# Fitting a minibinder to an Oceanispirochaeta STAS domain

How can a helical binder cover exposed hydrophobic side chains while accommodating the polar and charged groups among them? That is the problem posed by this site on a STAS domain-containing protein from Oceanispirochaeta. All structures and binding verdicts here come from computation, without experimental measurement.

Target sequence: MPPKKQEVLELSGNLDIRQAEDLHETLKKLSSGKTNIVLDFSKAEDIDFAIVQLLFSFKKSLADQKRKLIFKDVNEKVESKIILCDFKSLLQEN

Starting binder, 86 residues: QPNPFFDSRLYRRLAARSRRGGAYLAALMEFAAGAKGFDPREAAREAIRELRRLLRRLRRKRSPQAREIMRQIRRQVRYLEEVLRQ

Modelled complex:
């Protein structure tokens, strides 16, 4: 049986409400799979509270399936906003 | 499993008031509805309580970043309150 691969979703630019519908559709497709998911923030510049909430809901859905959501290369601005929103647990492994 | 938030009457009211706000709320509630026993009106009430709790804590920070987040949260609370009035 080949090694199980993690699926990677690259996020870029300013993550805000204008991208919410497209992001939701992508996350919904990933939720129906079976792998852990890596969110690659290397090209992300900023994040709105709306997107933080969407990602938290996605993490909860994966946790119910015993799947992990992994944050990679989060810059300080994005990290600060997530922590200020009281979503520090979003960044933690579990 | 059907998502009750997409009942056309409620969704259409949200979309008519703000396409961006309605789309955001629809996306959030669709992920929440993946959990069993989803009630969109009760979810909105709980969201408002959590958002108001966060607003009180952020008010004490007094930073530009906190003020930006507070503006986004107040807009979201306003949309949710409007939903509950209908």
């Amino acid at each position: 049986m080949p090694p199980k691969k993690q699926e990677v979703l690259e996020l870029s630019g300013n993550l805000d409400i204008r991208q919410a519908e497209d992001l939701h559709e992508t996350l919904k497709k990933l939720s129906s799979g079976k792998t852990n998911i890596v969110l690659d923030f290397s090209k992300a510049e900023d994040i709105d509270f709306a997107i933080v909430q969407l990602l938290f809901s996605f993490k909860k859905s994966l946790a119910d399936q015993k799947r992990k959501l992994i944050f990679k290369d989060v810059n300080e601005k994005v990290e600060s906003k997530i922590i200020l929103c009281d979503f520090k647990s979003l960044l933690q492994e579990n | 499993q059907p998502n009750p938030f997409f009942d056309s009457r409620l969704y259409r009211r949200l979309a008519a008031r703000s396409r961006r706000g309605g789309a955001y709320l629809a996306a959030l509630m669709e992920f929440a509805a993946g959990a069993k026993g989803f009630d969109p009106r009760e979810a909105a009430r709980e969201a408002i309580r959590e958002l108001r709790r966060l607003l009180r804590r952020l008010r004490r920070k007094r930073s530009p970043q906190a003020r930006e987040i507070m503006r986004q949260i107040r807009r979201q609370v306003r949309y949710l309150e409007e939903v509950l009035r209908q």

Each mutant is built on and compared with the template, the best design so far. Mutations are always in the binder.

## 1. Y24K+F31W

Problem: Binder Y24 touches target I17 and A50 and hydrogen-bonds to Q53, while F31 lies against target H24, L27, K28, L54, S57 and F58. What does Y24K+F31W do?

Solution: The mutant underperforms in silico, with no reliable docking. Lost aromatic packing or crowding by tryptophan could be responsible.

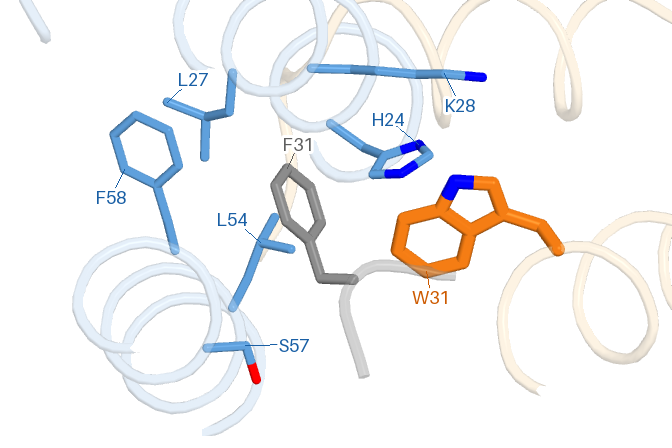
F31W overlaid on the template's pose near target H24, L54 and F58, with the old side chain gray, the new one orange and target residues blue. Here and below, any dashes link polar atoms that lie close in one sampled model; the description keeps to bonds found in a majority of the models.

## 2. K61L

Problem: Binder K61 rests on target L84. How does K61L fare?

Solution: It is less likely to bind, by the model, and its placement is uncertain. Lysine may suit this spot by offering both a hydrocarbon stem and a water-friendly tip.

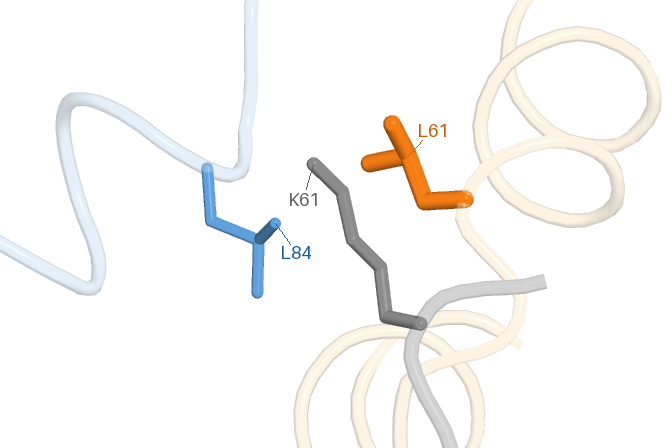
K61L beside target L84.

## 3. L51D

Problem: Binder L51 contacts target F49. What follows from L51D?

Solution: The change is predicted to boost binding and enters the template. Aspartate still touches target F49 and adds a hydrogen bond to Q53, which may explain the gain.

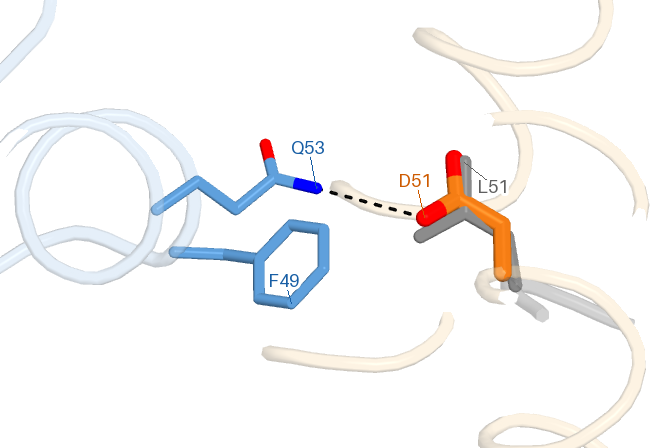
L51D with target F49 and Q53.

## 4. L28M

Problem: Binder L28 leans on target Q53. Does L28M matter?

Solution: Predicted binding is about level, so leucine stays. Methionine makes no lasting contact, while binder Q65 reaches target L84, a possible offset.

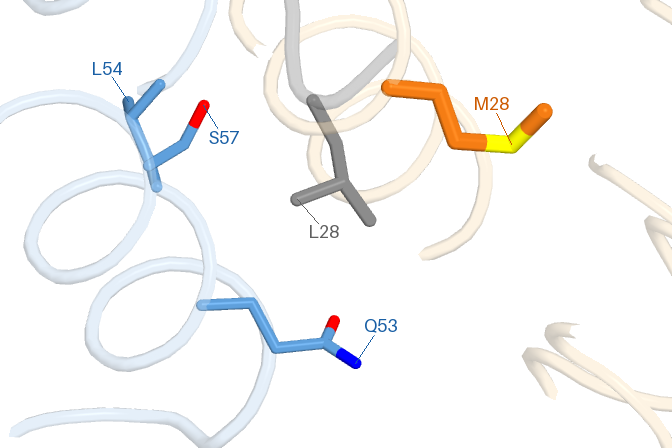
L28M near target Q53, L54 and S57.

## 5. R20Q+Q76R

Problem: Binder R20 lies against target R18, and Q76 hydrogen-bonds to target Q53. What about R20Q+Q76R?

Solution: The pair badly underperforms in silico, leaving no trustworthy pose. A bulkier, charged residue at 76 might disrupt the hydrogen bond, though either mutation could be responsible.

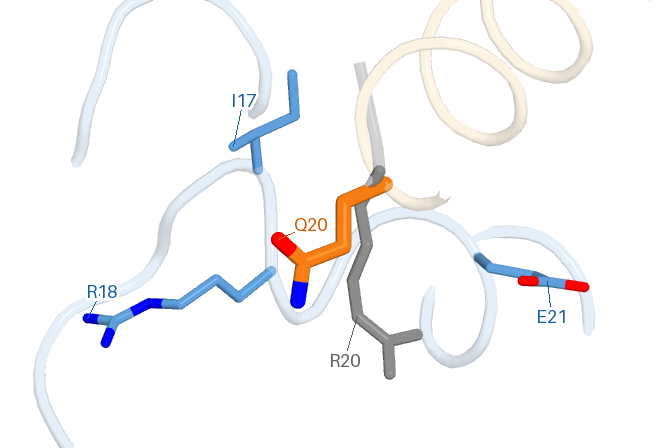
R20Q near target I17, R18 and E21.

## 6. G21F+L58V+A66G

Problem: Binder G21 grazes target I17; L58 contacts target L84, which A66 only brushes. How does G21F+L58V+A66G compare?

Solution: It is predicted to diminish binding. F21 meets target I17 and V58 shifts to target C85, but binder D51 and Q72 lose packing on target F49 and D48, respectively. Valine and glycine may also weaken their helices.

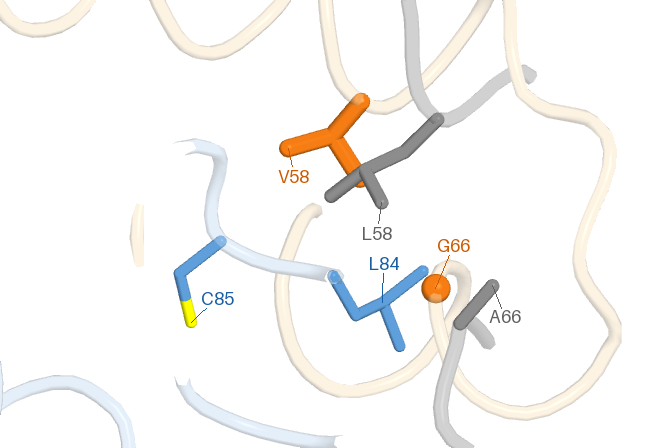
L58V and A66G with target L84 and C85.

## 7. A27Q+I69Y

Problem: Binder A27 sits against target H24, and I69 against target F49, L84 and C85. What comes of A27Q+I69Y?

Solution: By the model, binding becomes far less likely, and no dependable complex emerges. Both replacements are larger, suggesting that at least one overfills its space.

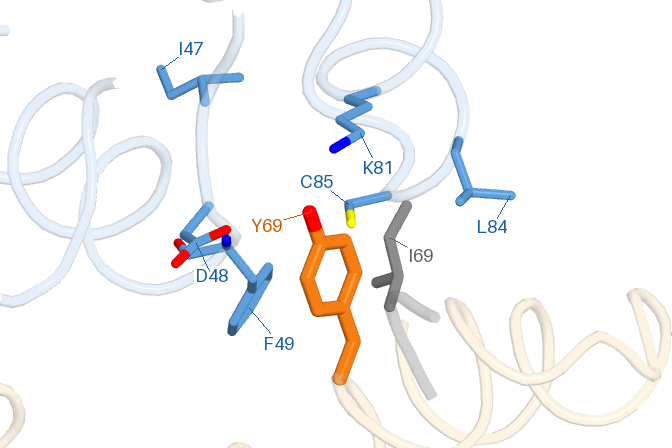
I69Y among target F49, K81, L84 and C85.

## 8. Y24W+I73V

Problem: Binder Y24 now covers target I17, A20 and A50, while I73 touches target F49. What does Y24W+I73V bring?

Solution: This mutant outperforms in silico and becomes the template. W24 retains target I17 and A50 and hydrogen-bonds to the A50 backbone, plausibly through its indole NH. V73 keeps target F49. Binder D51 loses its bond to target Q53, so that bond appears dispensable.

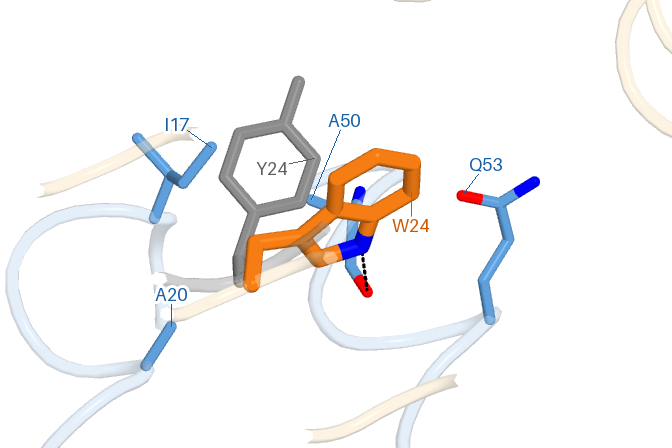
Y24W with target I17, A20, A50 and Q53.

## 9. A66E+E68K

Problem: Binder A66 skims target L84; E68 forms a salt bridge with target K81, though near the like-charged D46. How does A66E+E68K fare?

Solution: It is predicted to diminish binding sharply. E66 reaches target L84, but binder L58 and K61 lose it, and K68 has no stable partner. Reversing the charge beside target K81 probably contributes.

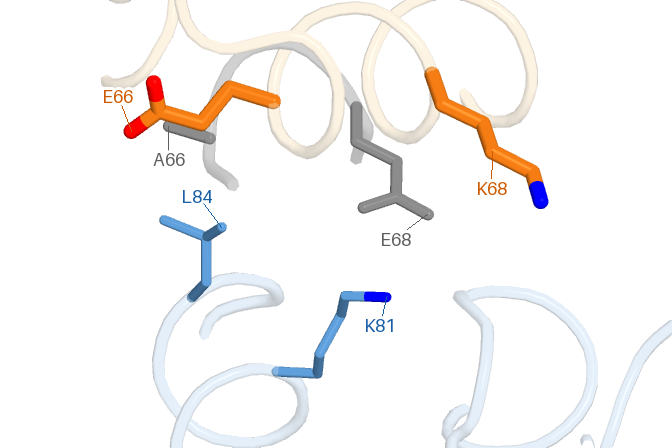
E68K and A66E with target K81 and L84.

## 10. R9P+A26K+L28M

Problem: Binder R9 has no regular target contact, A26 grazes target H24, and L28 touches target Q53, with a backbone hydrogen bond to S57. What does R9P+A26K+L28M do?

Solution: The mutant is more likely to bind, by the model, and all three mutations are kept. P9 and K26 add no contacts, while flexible M28 spreads across target Q53, L54 and S57. That may help, but L28M alone was neutral on an earlier template.

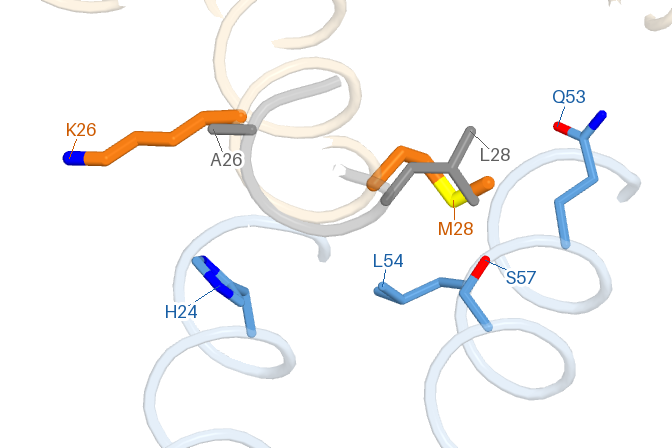
L28M and A26K near target H24, Q53, L54 and S57.

## 11. W24F+L54V

Problem: Binder W24 touches target I17 and A50, bonding to the latter's backbone; L54 contacts target F49 and C85. What follows from W24F+L54V?

Solution: It underperforms heavily in silico. F24 still packs but cannot donate a side-chain hydrogen bond, and shorter V54 loses target F49 and hardly reaches C85. Both losses may count.

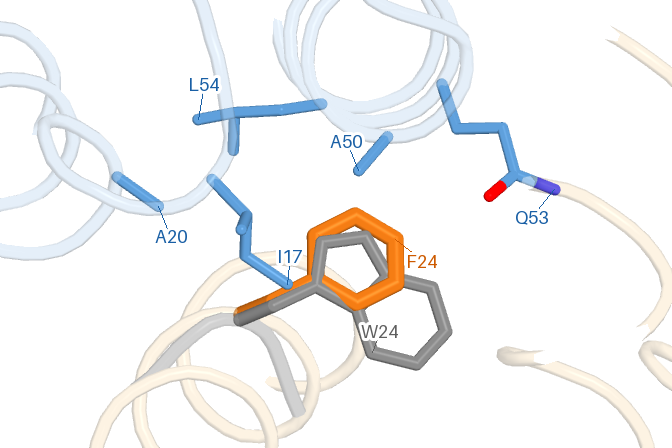
W24F with target I17, A50 and Q53.

## 12. F38V+A43M+E50K

Problem: Binder F38, in a loop, and the helical A43 and E50 make no sustained target contact. Does F38V+A43M+E50K matter?

Solution: The trio is predicted to boost binding and is carried forward. The new residues also stay off the target, so contacts do not explain the gain.

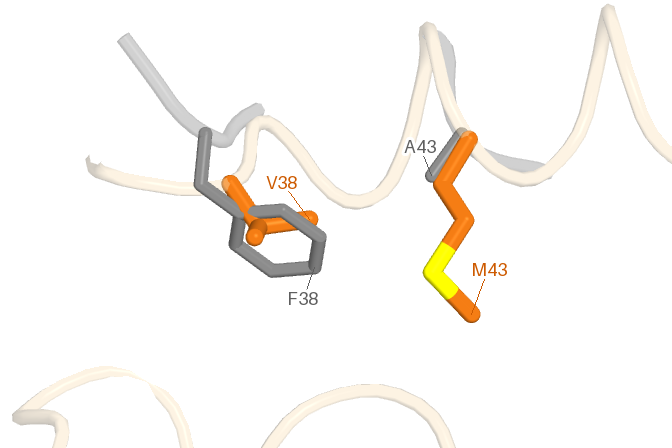
F38V and A43M, with no target residue close enough to draw.

## 13. Q72W

Problem: Binder Q72 contacts target D48 and F49 and hydrogen-bonds to the F49 backbone. How does Q72W compare?

Solution: The model makes it much less likely to bind. Tryptophan additionally touches target I47 and K81, but the backbone bond disappears, as does one between binder W24 and target Q53. Extra surface apparently cannot replace well-placed polar groups.

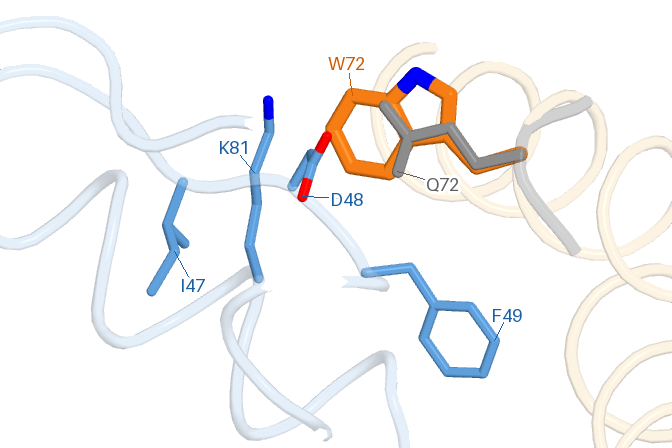
Q72W among target I47, D48, F49 and K81.

## 14. F31Y

Problem: Binder F31 nestles among target H24, L27, L54, S57, F58 and S61. What does F31Y change?

Solution: It is predicted to diminish binding. Tyrosine loses both target leucines, suggesting that its hydroxyl keeps the ring from settling into this hydrophobic recess.

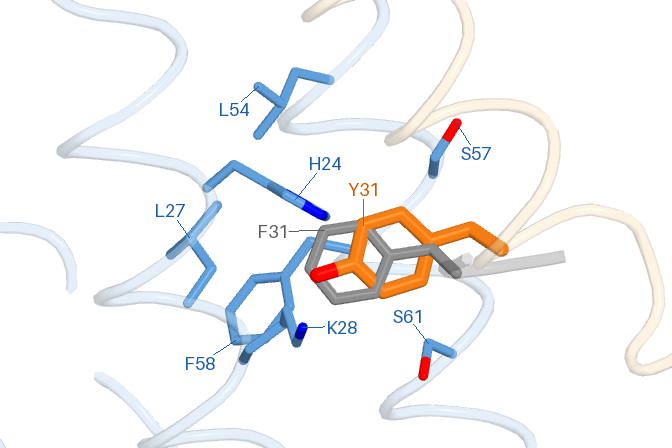
F31Y with target H24, L27, L54, S57 and F58.

## 15. Y79F

Problem: Binder Y79 has no consistent target partner. What comes of Y79F?

Solution: It outperforms in silico and becomes the template. F79 has no such partner either; an effect on the binder's own packing is only a guess.

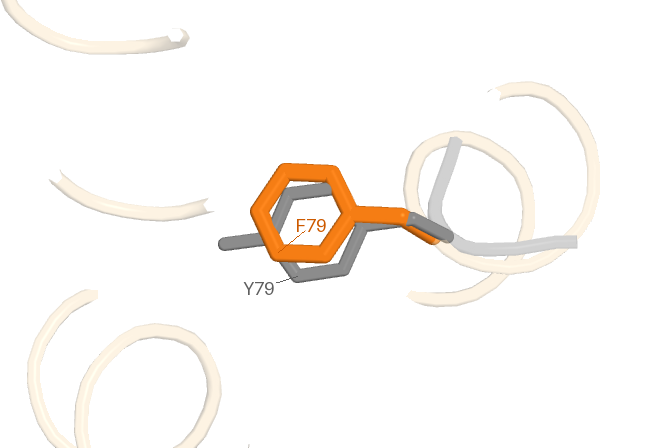
Y79F, with no target residue close enough to draw.

## 16. L54P+L58M+Q72N

Problem: Binder L54 contacts target F49 and C85, L58 meets target L84, and Q72 bonds to the target F49 backbone. What about L54P+L58M+Q72N?

Solution: Binding is far less likely, by the model. M58 keeps target L84, but P54 loses target F49 and shorter N72 loses the hydrogen bond. Proline may also distort its helix.

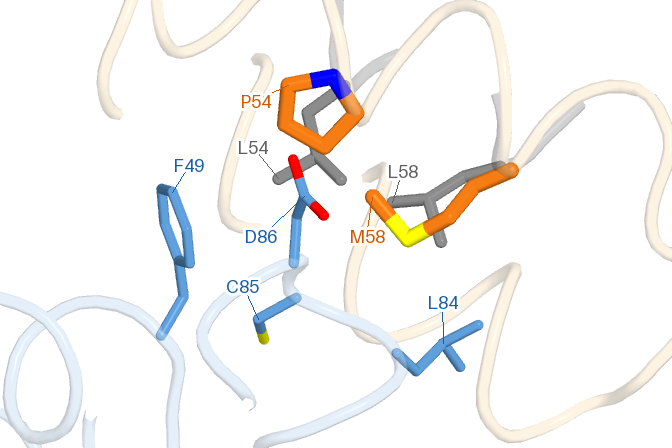
L54P and L58M near target F49, L84, C85 and D86.

## 17. E30I+L58F+E68H

Problem: Binder E30 hydrogen-bonds to target H24 and pairs with K28, L58 touches target L84, and E68 pairs with target K81. How does E30I+L58F+E68H fare?

Solution: It underperforms severely in silico, without a credible pose. Removing the acidic partners of both target lysines is a plausible cause, though F58 could also crowd the interface.

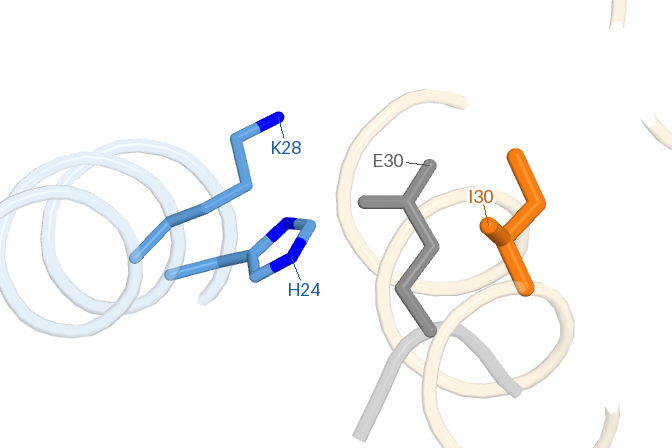
E30I overlaid on the template's pose beside target H24 and K28.

## What does this target want?

The best design is mutant 15, which far outperforms the start in silico and has a confidently predicted interface.

Final binder: QPNPFFDSPLYRRLAARSRRGGAWLKAMMEFAAGAKGVDPREMAREAIRKDRRLLRRLRRKRSPQAREIMRQVRRQVRFLEEVLRQ

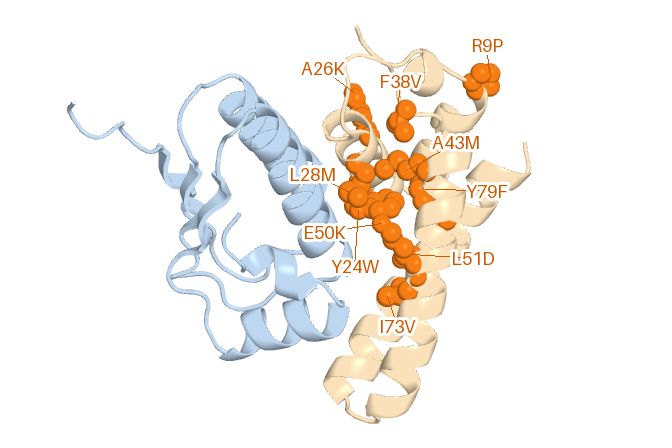
The final complex, target pale blue and binder pale orange, with side chains that differ from the start as orange spheres.

The predictions favor hydrophobic packing bordered by well-placed polar groups. On the binder's second helix, that means phenylalanine at 31 against target L27, L54 and F58, and an aromatic hydrogen-bond donor at 24 by target I17, A50 and Q53. Aliphatic binder residues L54, L58, I69 and V73 cover the target's F49, L84 and C85 patch, edged by binder D51 and K61.

Binder Q72 bonds to the target F49 backbone and Q76 to target Q53. Binder E30 and E68 pair with target K28 and K81, while binder R19 and R57 pair with target E21 and D86.

Single mutations argue against tyrosine at binder position 31, leucine at 61 and tryptophan at 72. Combined mutants argue, less conclusively, against shortening 54, enlarging 27 or 69, and removing the acids at 30 and 68.